# Design review: a minibinder against a Bacillota DUF1292 domain-containing protein

Target, a DUF1292 domain-containing protein from Bacillota (possibly a single domain of it): MDDKFKVVDENNLEHDAEVITAFTYKNKDYLVYSVDSDEENSNILVSRLVKDGEGYDIIEDIEDNDERQEVQNAVKEILSSIE

Starting minibinder: NSQISKKKQEKNKEIIKKFRKAGVLPDLFKGGPEAMKQDIEKLKKFAKKEKDKDAIRLLHVYIWLLEQELN

The predicted pose of the binder on its target:
């Protein structure tokens, strides 16, 4: 997956996105990325990184609140472990 | 695919080590709500002065984590 990519919203509009980091947690892959960033703003999102039926990378929303909280805590732990 | 920017991941580690050594990064686990709000404002100010776009994005990840804790 390229570091820079496009995401499409509910209105079929494209947005610029850039990978920040990726990690595996409990056998699932996750992506931390920014959307529509400029010099003063950065919208941070986290999604599941999965393969479609043809083997291409796609992102998938994390709709479960418990999963979202665990993943956010995982990001915190990963960043905190770096000295 | 598994090569989501090994270079970027290595650079991110170096940026975080640099920030931690300089005392820029907050202790996300020990502050109360008022300390977290102060940390957010400090990080925003630092991000405005930073020129390395990878460093700016990492600072915003820390801001995002703090904002999630306050909600």
């Amino acid at each position: 997956m390229d570091d820079k990519f496009k995401v499409v919203d509910e209105n079929n509009l494209e947005h610029d996105a850039e990978v920040i980091t990726a990690f595996t947690y409990k056998n699932k892959d996750y992506l931390v990325y920014s959307v529509d960033s400029d010099e003063e703003n950065s919208n941070i999102l986290v999604s599941r990184l999965v393969k479609d039926g043809e083997g291409y990378d796609i992102i998938e929303d994390i709709e479960d609140n418990d999963e979202r909280q665990e993943v956010q805590n995982a990001v915190k732990e990963i960043l905190s472990s770096i000295e | 695919n598994s090569q989501i920017s090994k270079k970027k991941q290595e650079k991110n580690k170096e940026i975080i080590k640099k920030f931690r050594k300089a005392g820029v990064l907050p202790d996300l686990f020990k502050g109360g709500p008022e300390a977290m709000k102060q940390d957010i404002e400090k990080l925003k100010k630092f991000a405005k002065k930073e020129k390395d776009k990878d460093a700016i994005r990492l600072l915003h990840v820390y801001i995002w984590l703090l904002e999630q804790e306050l909600n």

All structures and binding effects described here were predicted by computation, and none was measured in an experiment.

## 1. L65->N

L65->N, in binder helix 3, made no appreciable difference in silico and was not kept. Leucine had rested against target V75 and K76. Asparagine kept the K76 contact and made a backbone hydrogen bond to target Q72, while binder W64 picked up V75, which may have offset the loss.

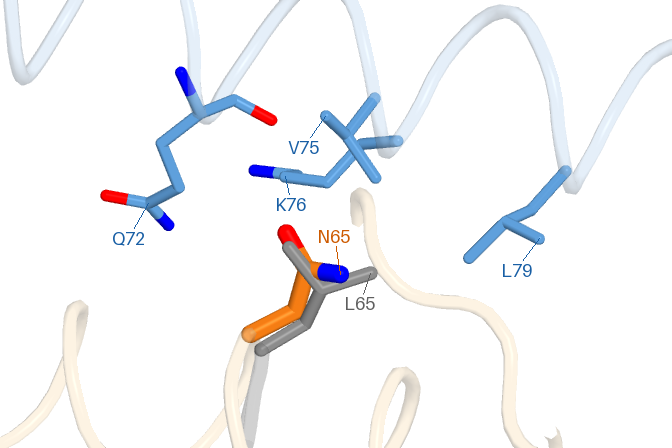
Binder L65->N beside target Q72, V75, K76 and L79, with the old side chain gray, the new one orange and target residues blue. In every panel, a dashed line is a polar contact in that particular model; some don't hold up in repeat predictions, and the text doesn't count them.

## 2. F29->L

The loop mutation F29->L outperformed the starting design in silico and gave the new parent sequence. Phenylalanine had leaned on target K76, whereas leucine settled against target S80, and neighbouring binder L28 gained target L79. The loop probably benefited from engaging the end of this target helix.

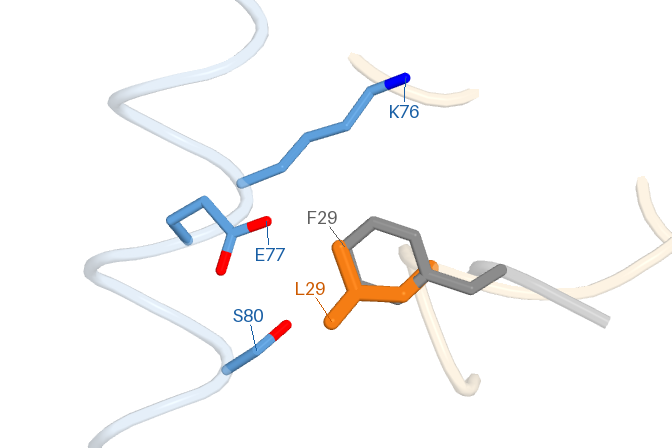
Binder F29->L with target K76, E77 and S80.

## 3. D54->R

D54->R, in helix 3, was expected neither to help nor to hurt, and the parent sequence stayed. It removed an acid from beside target E18, but arginine only grazed target I20. Binder K8 also lost its salt bridge to E18, and binder K53 approached the similarly charged target K4, perhaps cancelling any relief.

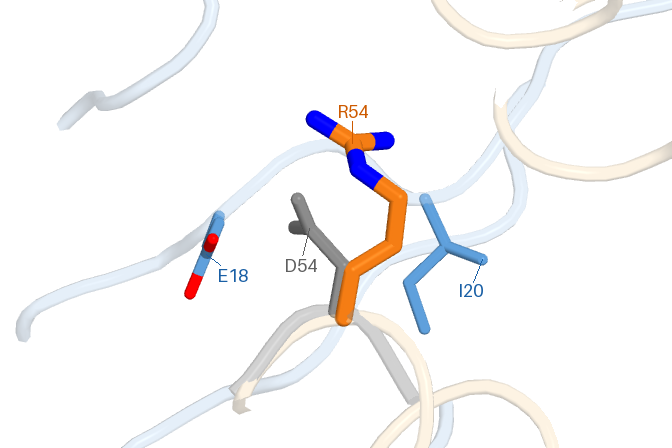
Binder D54->R near target E18 and I20.

## 4. I4->F/L29->E/D54->E/E69->W

I4->F/L29->E/D54->E/E69->W underperformed severely in silico and was dropped. Binder F4 met target D3 and V19, but binder E54 sat near the like charge of D3. The salt bridge to target K76 passed from binder position 69 to E29, replacing the leucine contact with target S80. Binder R20 and L28 both let go of target L79. No single mutation could be blamed.

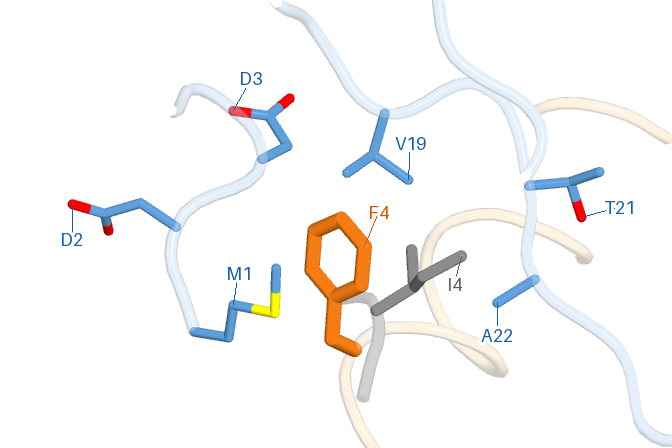
Binder I4->F among target M1, D3, V19 and A22.

## 5. K8->L/K17->L/R20->E/I56->L

The variant K8->L/K17->L/R20->E/I56->L was expected to hurt binding greatly and was set aside. Binder helix 1 lost the K8 salt bridge to target E18, the K17 contact with target E83, and the R20 hydrogen bonds to the backbone of target L79 and I82. New packing, by binder L8 on target V19 and binder L56 on target E39, apparently fell short of replacing them.

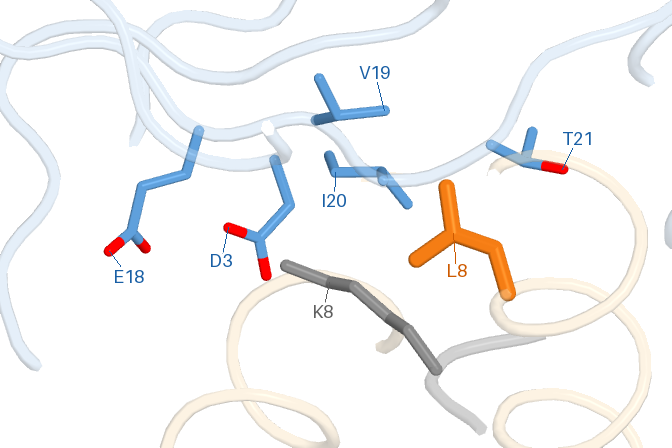
Binder K8->L with target D3, E18 and V19.

## 6. V61->I

V61->I, in helix 3, underperformed the parent sequence in silico. Valine had contacted target I20 and I44; isoleucine held I20 but exchanged I44 for target V32. Both side chains are branched and nonpolar, so the result suggested a patch sensitive to size and shape. Valine was retained.

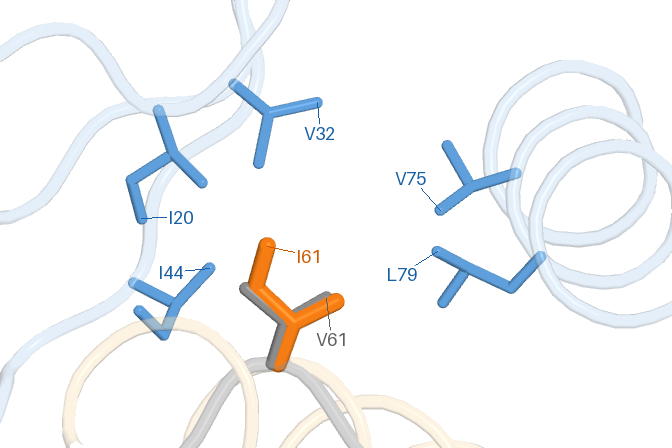
Binder V61->I amid target I20, V32, I44, V75 and L79.

## 7. R20->I

On its own, R20->I in helix 1 was expected to hurt badly, and it was rejected. Arginine had hydrogen-bonded to the backbone of target L79 and I82, while isoleucine merely brushed target I82 and E83. The binder loop also slipped off target L79 and S80. Carbonyls at the end of a helix often lack partners, which plausibly explained the value of a long, positively charged donor.

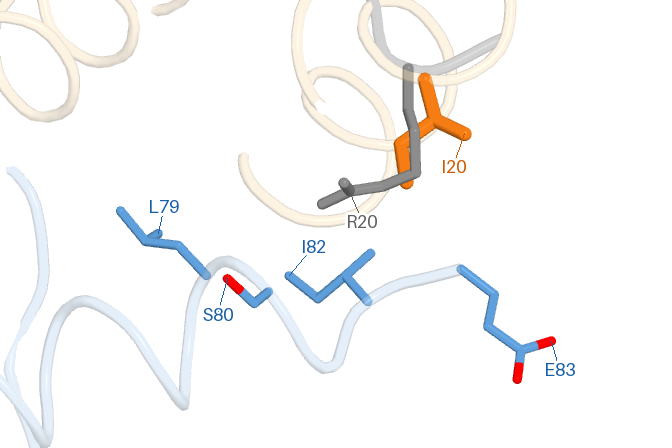
Binder R20->I beside target L79, S80, I82 and E83.

## 8. N1->M/K17->V/R57->W/V61->Y

N1->M/K17->V/R57->W/V61->Y underperformed by a wide margin in silico and was discarded. The binder could not be placed reliably, so its new contacts were unknown. In the parent sequence, binder R57 had paired with target E18, and both R57 and V61 had touched target I20. Bulky aromatics there might have crowded the interface, but neither was tested alone.

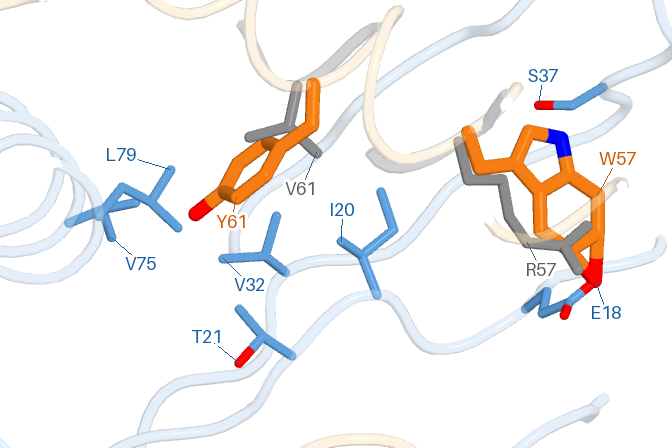
Binder R57->W/V61->Y with target E18, I20, V32 and L79.

## 9. E69->R

Reversing a helix 3 charge with E69->R was expected to hurt, and glutamate stayed. Its salt bridge to target K76 gave way to neighbouring positive charges, the likely source of the penalty. Binder L29 also lost touch with target S80.

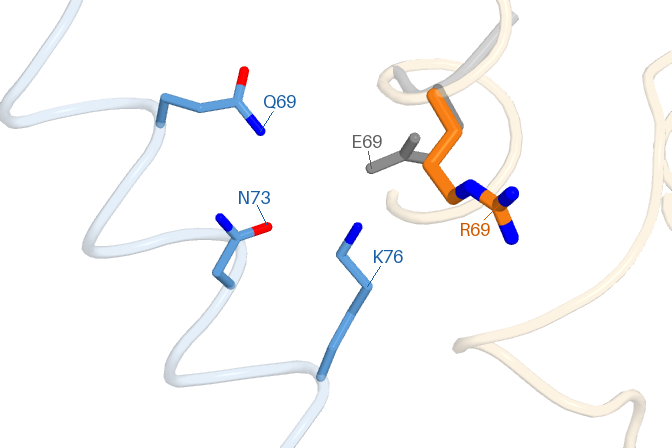
Binder E69->R facing target Q69, N73 and K76.

## 10. S5->I

With S5->I in helix 1, the variant outperformed the parent sequence in silico and replaced it. Serine had made no lasting target contact, whereas isoleucine lay against target A22. The gain probably came from adding nonpolar packing without giving up an existing interaction.

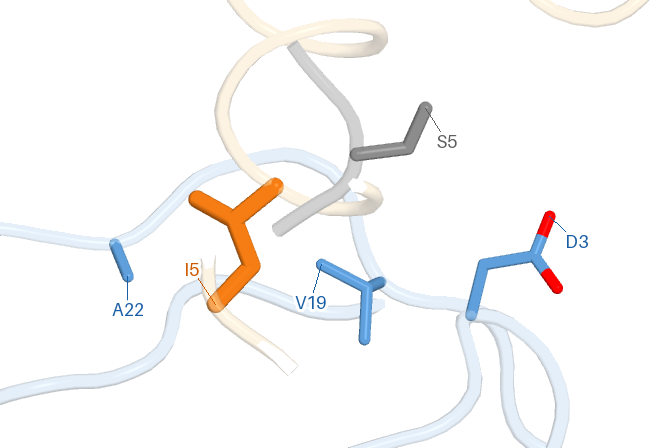
Binder S5->I near target D3, V19 and A22.

## 11. K13->M/R20->D/L58->I/H60->N

K13->M/R20->D/L58->I/H60->N underperformed in silico and was not carried forward. Binder M13 and I58 behaved much like their predecessors, and N60 hydrogen-bonded to target S42 while still touching target I44. Binder D20 lacked arginine's backbone hydrogen bonds and put an acid beside target E83. That seemed the likeliest cost, although binder L25 and Y62 gained contact with E83.

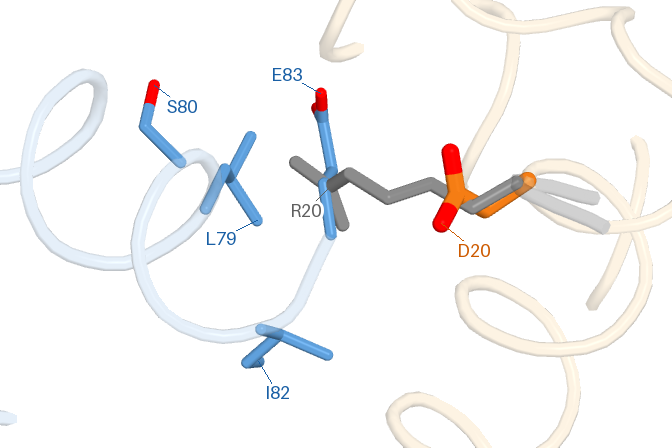
Binder R20->D with target L79, S80, I82 and E83.

## 12. N1->M/Q9->T/I16->Y/V61->Y

Together, N1->M/Q9->T/I16->Y/V61->Y were expected to hurt heavily, leaving the parent sequence in place. Binder M1 reached target A22 and L49, binder T9 stayed at target T21 and A22, and the tyrosines spread onto target L79, V32 and V75. Yet binder I5, L29 and H60 lost target A22, S80 and I44, respectively. The larger side chains may have displaced packing that mattered more.

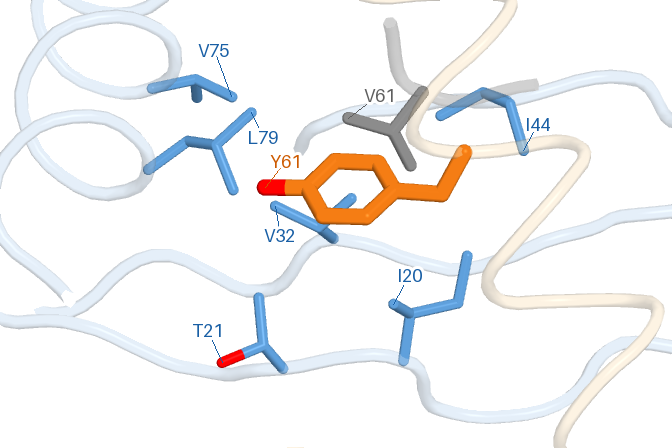
Binder V61->Y among target I20, V32, I44 and V75.

## 13. L29->Q

L29->Q came out about level with the parent sequence in silico and was not adopted. Leucine had lain against target K76 and S80; glutamine hydrogen-bonded to target E77 and S80. This partly polar surface appeared to accept either kind of interaction from the binder loop.

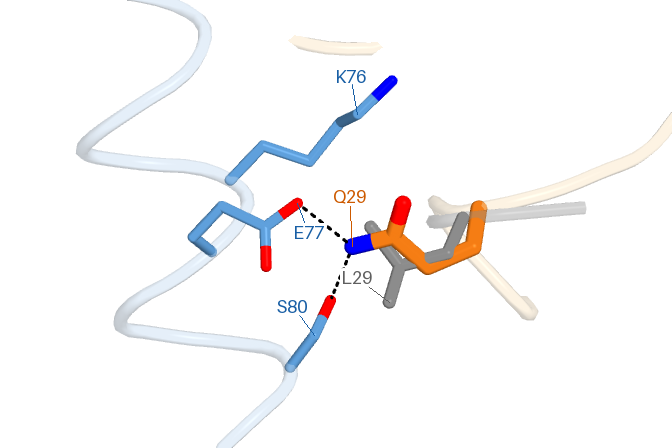
Binder L29->Q beside target K76, E77 and S80.

## 14. K8->R/N12->T/R20->Q/E69->R

In silico, K8->R/N12->T/R20->Q/E69->R underperformed sharply and was dropped. Binder R8 kept a salt bridge to target D3 and bonded to the backbone of target V19 and I20, while binder T12 engaged target T21. However, binder Q20 scarcely reached target I82, and binder R69 faced the positive charge of target K76. The earlier single mutations pointed to positions 20 and 69, leaving the worth of R8 and T12 unresolved.

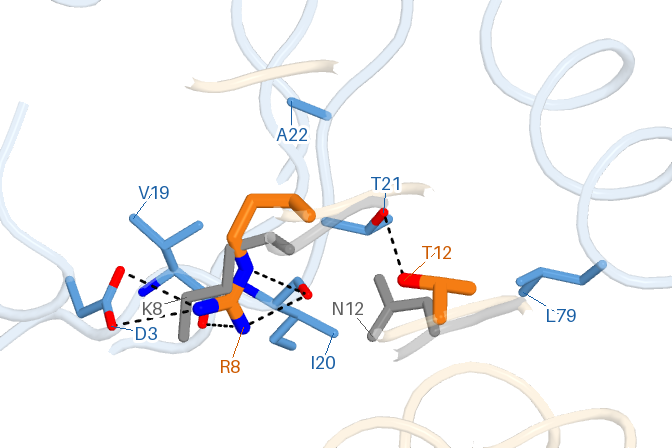
Binder K8->R/N12->T near target D3, V19, I20 and T21, with the old binder overlaid on the new pose.

## 15. L28->E

L28->E, in the binder loop, was expected to hurt and was not kept. Leucine had nestled against target K76 and L79, but glutamate found no stable partner, despite the nearby lysine. Binder L29 also lost target S80, suggesting that L28 helped seat the loop.

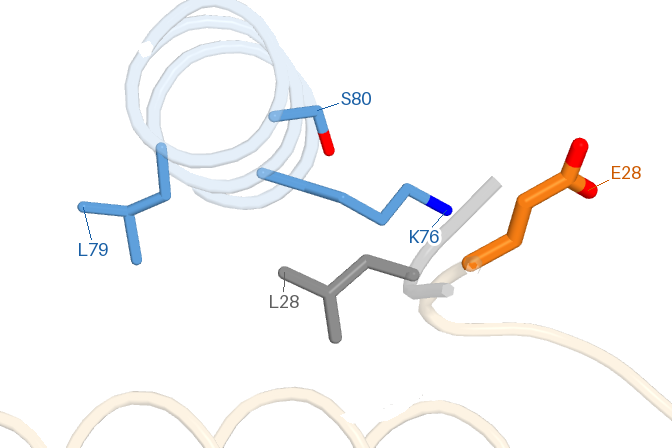
Binder L28->E with target K76, L79 and S80.

## 16. L28->N

The L28->N variant underperformed in silico, so leucine remained. Asparagine likewise left the target surface, and binder L29 again lost target S80, although binder H60 and W64 gained target N41 and V75, respectively. Because a neutral residue also did poorly, lost hydrophobic packing was a likelier explanation than charge.

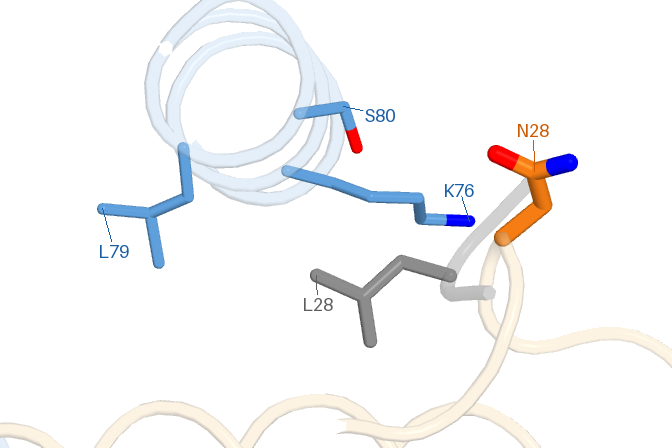
Binder L28->N with target K76, L79 and S80.

## 17. N1->S/L29->F/M36->K/R57->L

N1->S/L29->F/M36->K/R57->L outperformed the parent sequence in silico and was adopted. Binder S1 touched target M1 and hydrogen-bonded to its backbone. The restored F29 spanned target K76, E77 and S80, while binder L28 traded target L79 for a backbone hydrogen bond to K76. Binder L57 stayed against target E18 and I20 without arginine's salt bridge, and K36, in helix 2, made no persistent contact. The gain could not be assigned to any one mutation.

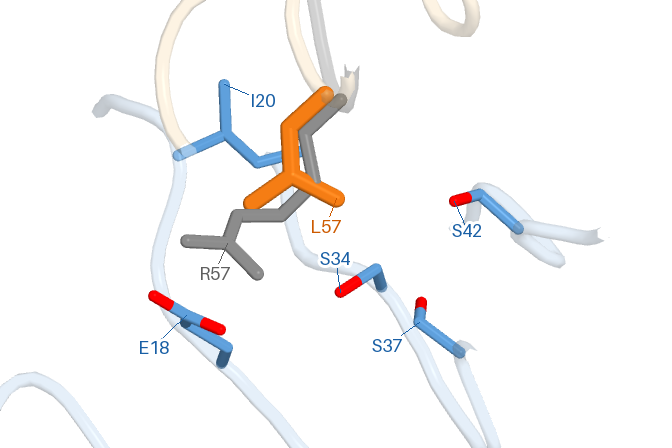
Binder R57->L near target E18, I20 and S34.

## The resulting design

The best design overall was variant 17: SSQIIKKKQEKNKEIIKKFRKAGVLPDLFKGGPEAKKQDIEKLKKFAKKEKDKDAILLLHVYIWLLEQELN

It differed from the start by N1->S/S5->I/M36->K/R57->L, position 29 having returned to phenylalanine. It far outperformed the starting design in silico, and its interface was predicted with confidence.

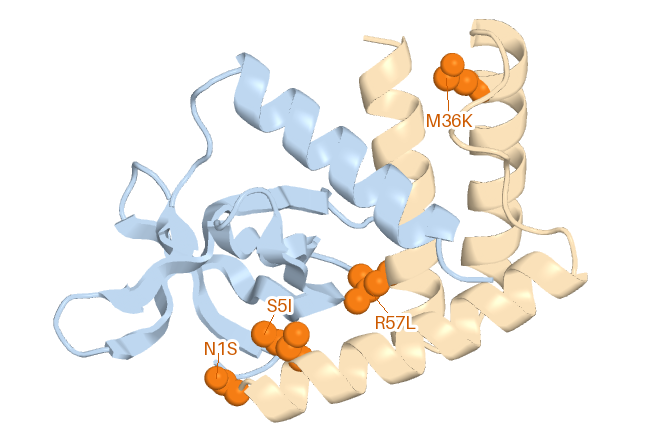
The whole final complex, with the target pale blue, the binder pale orange and side chains that differ from the start as orange spheres.

## What this target wants from a binder

The clearest predicted preferences lay along target K76 to E83. The predictions favored arginine at binder position 20 to bond with the backbone of target L79 and I82, leucine at binder 28 to seat the loop, and glutamate at binder 69 opposite target K76. Binder position 29 accepted leucine, glutamine or phenylalanine, and the better designs shared its contact with target S80.

At target I20 and I44, the predictions favored a compact valine at binder 61. Binder H60, Y62, W64 and L65 extended that face, though position 65 tolerated asparagine. Isoleucine at binder 5, against target A22, helped on its own, whereas binder S1, K36 and L57 were supported only as a group with F29.

The predictions argued against replacing binder R20, making position 28 polar, placing a positive charge at 69 or enlarging 61. New contacts tended to pay off in silico only when these anchors stayed in place.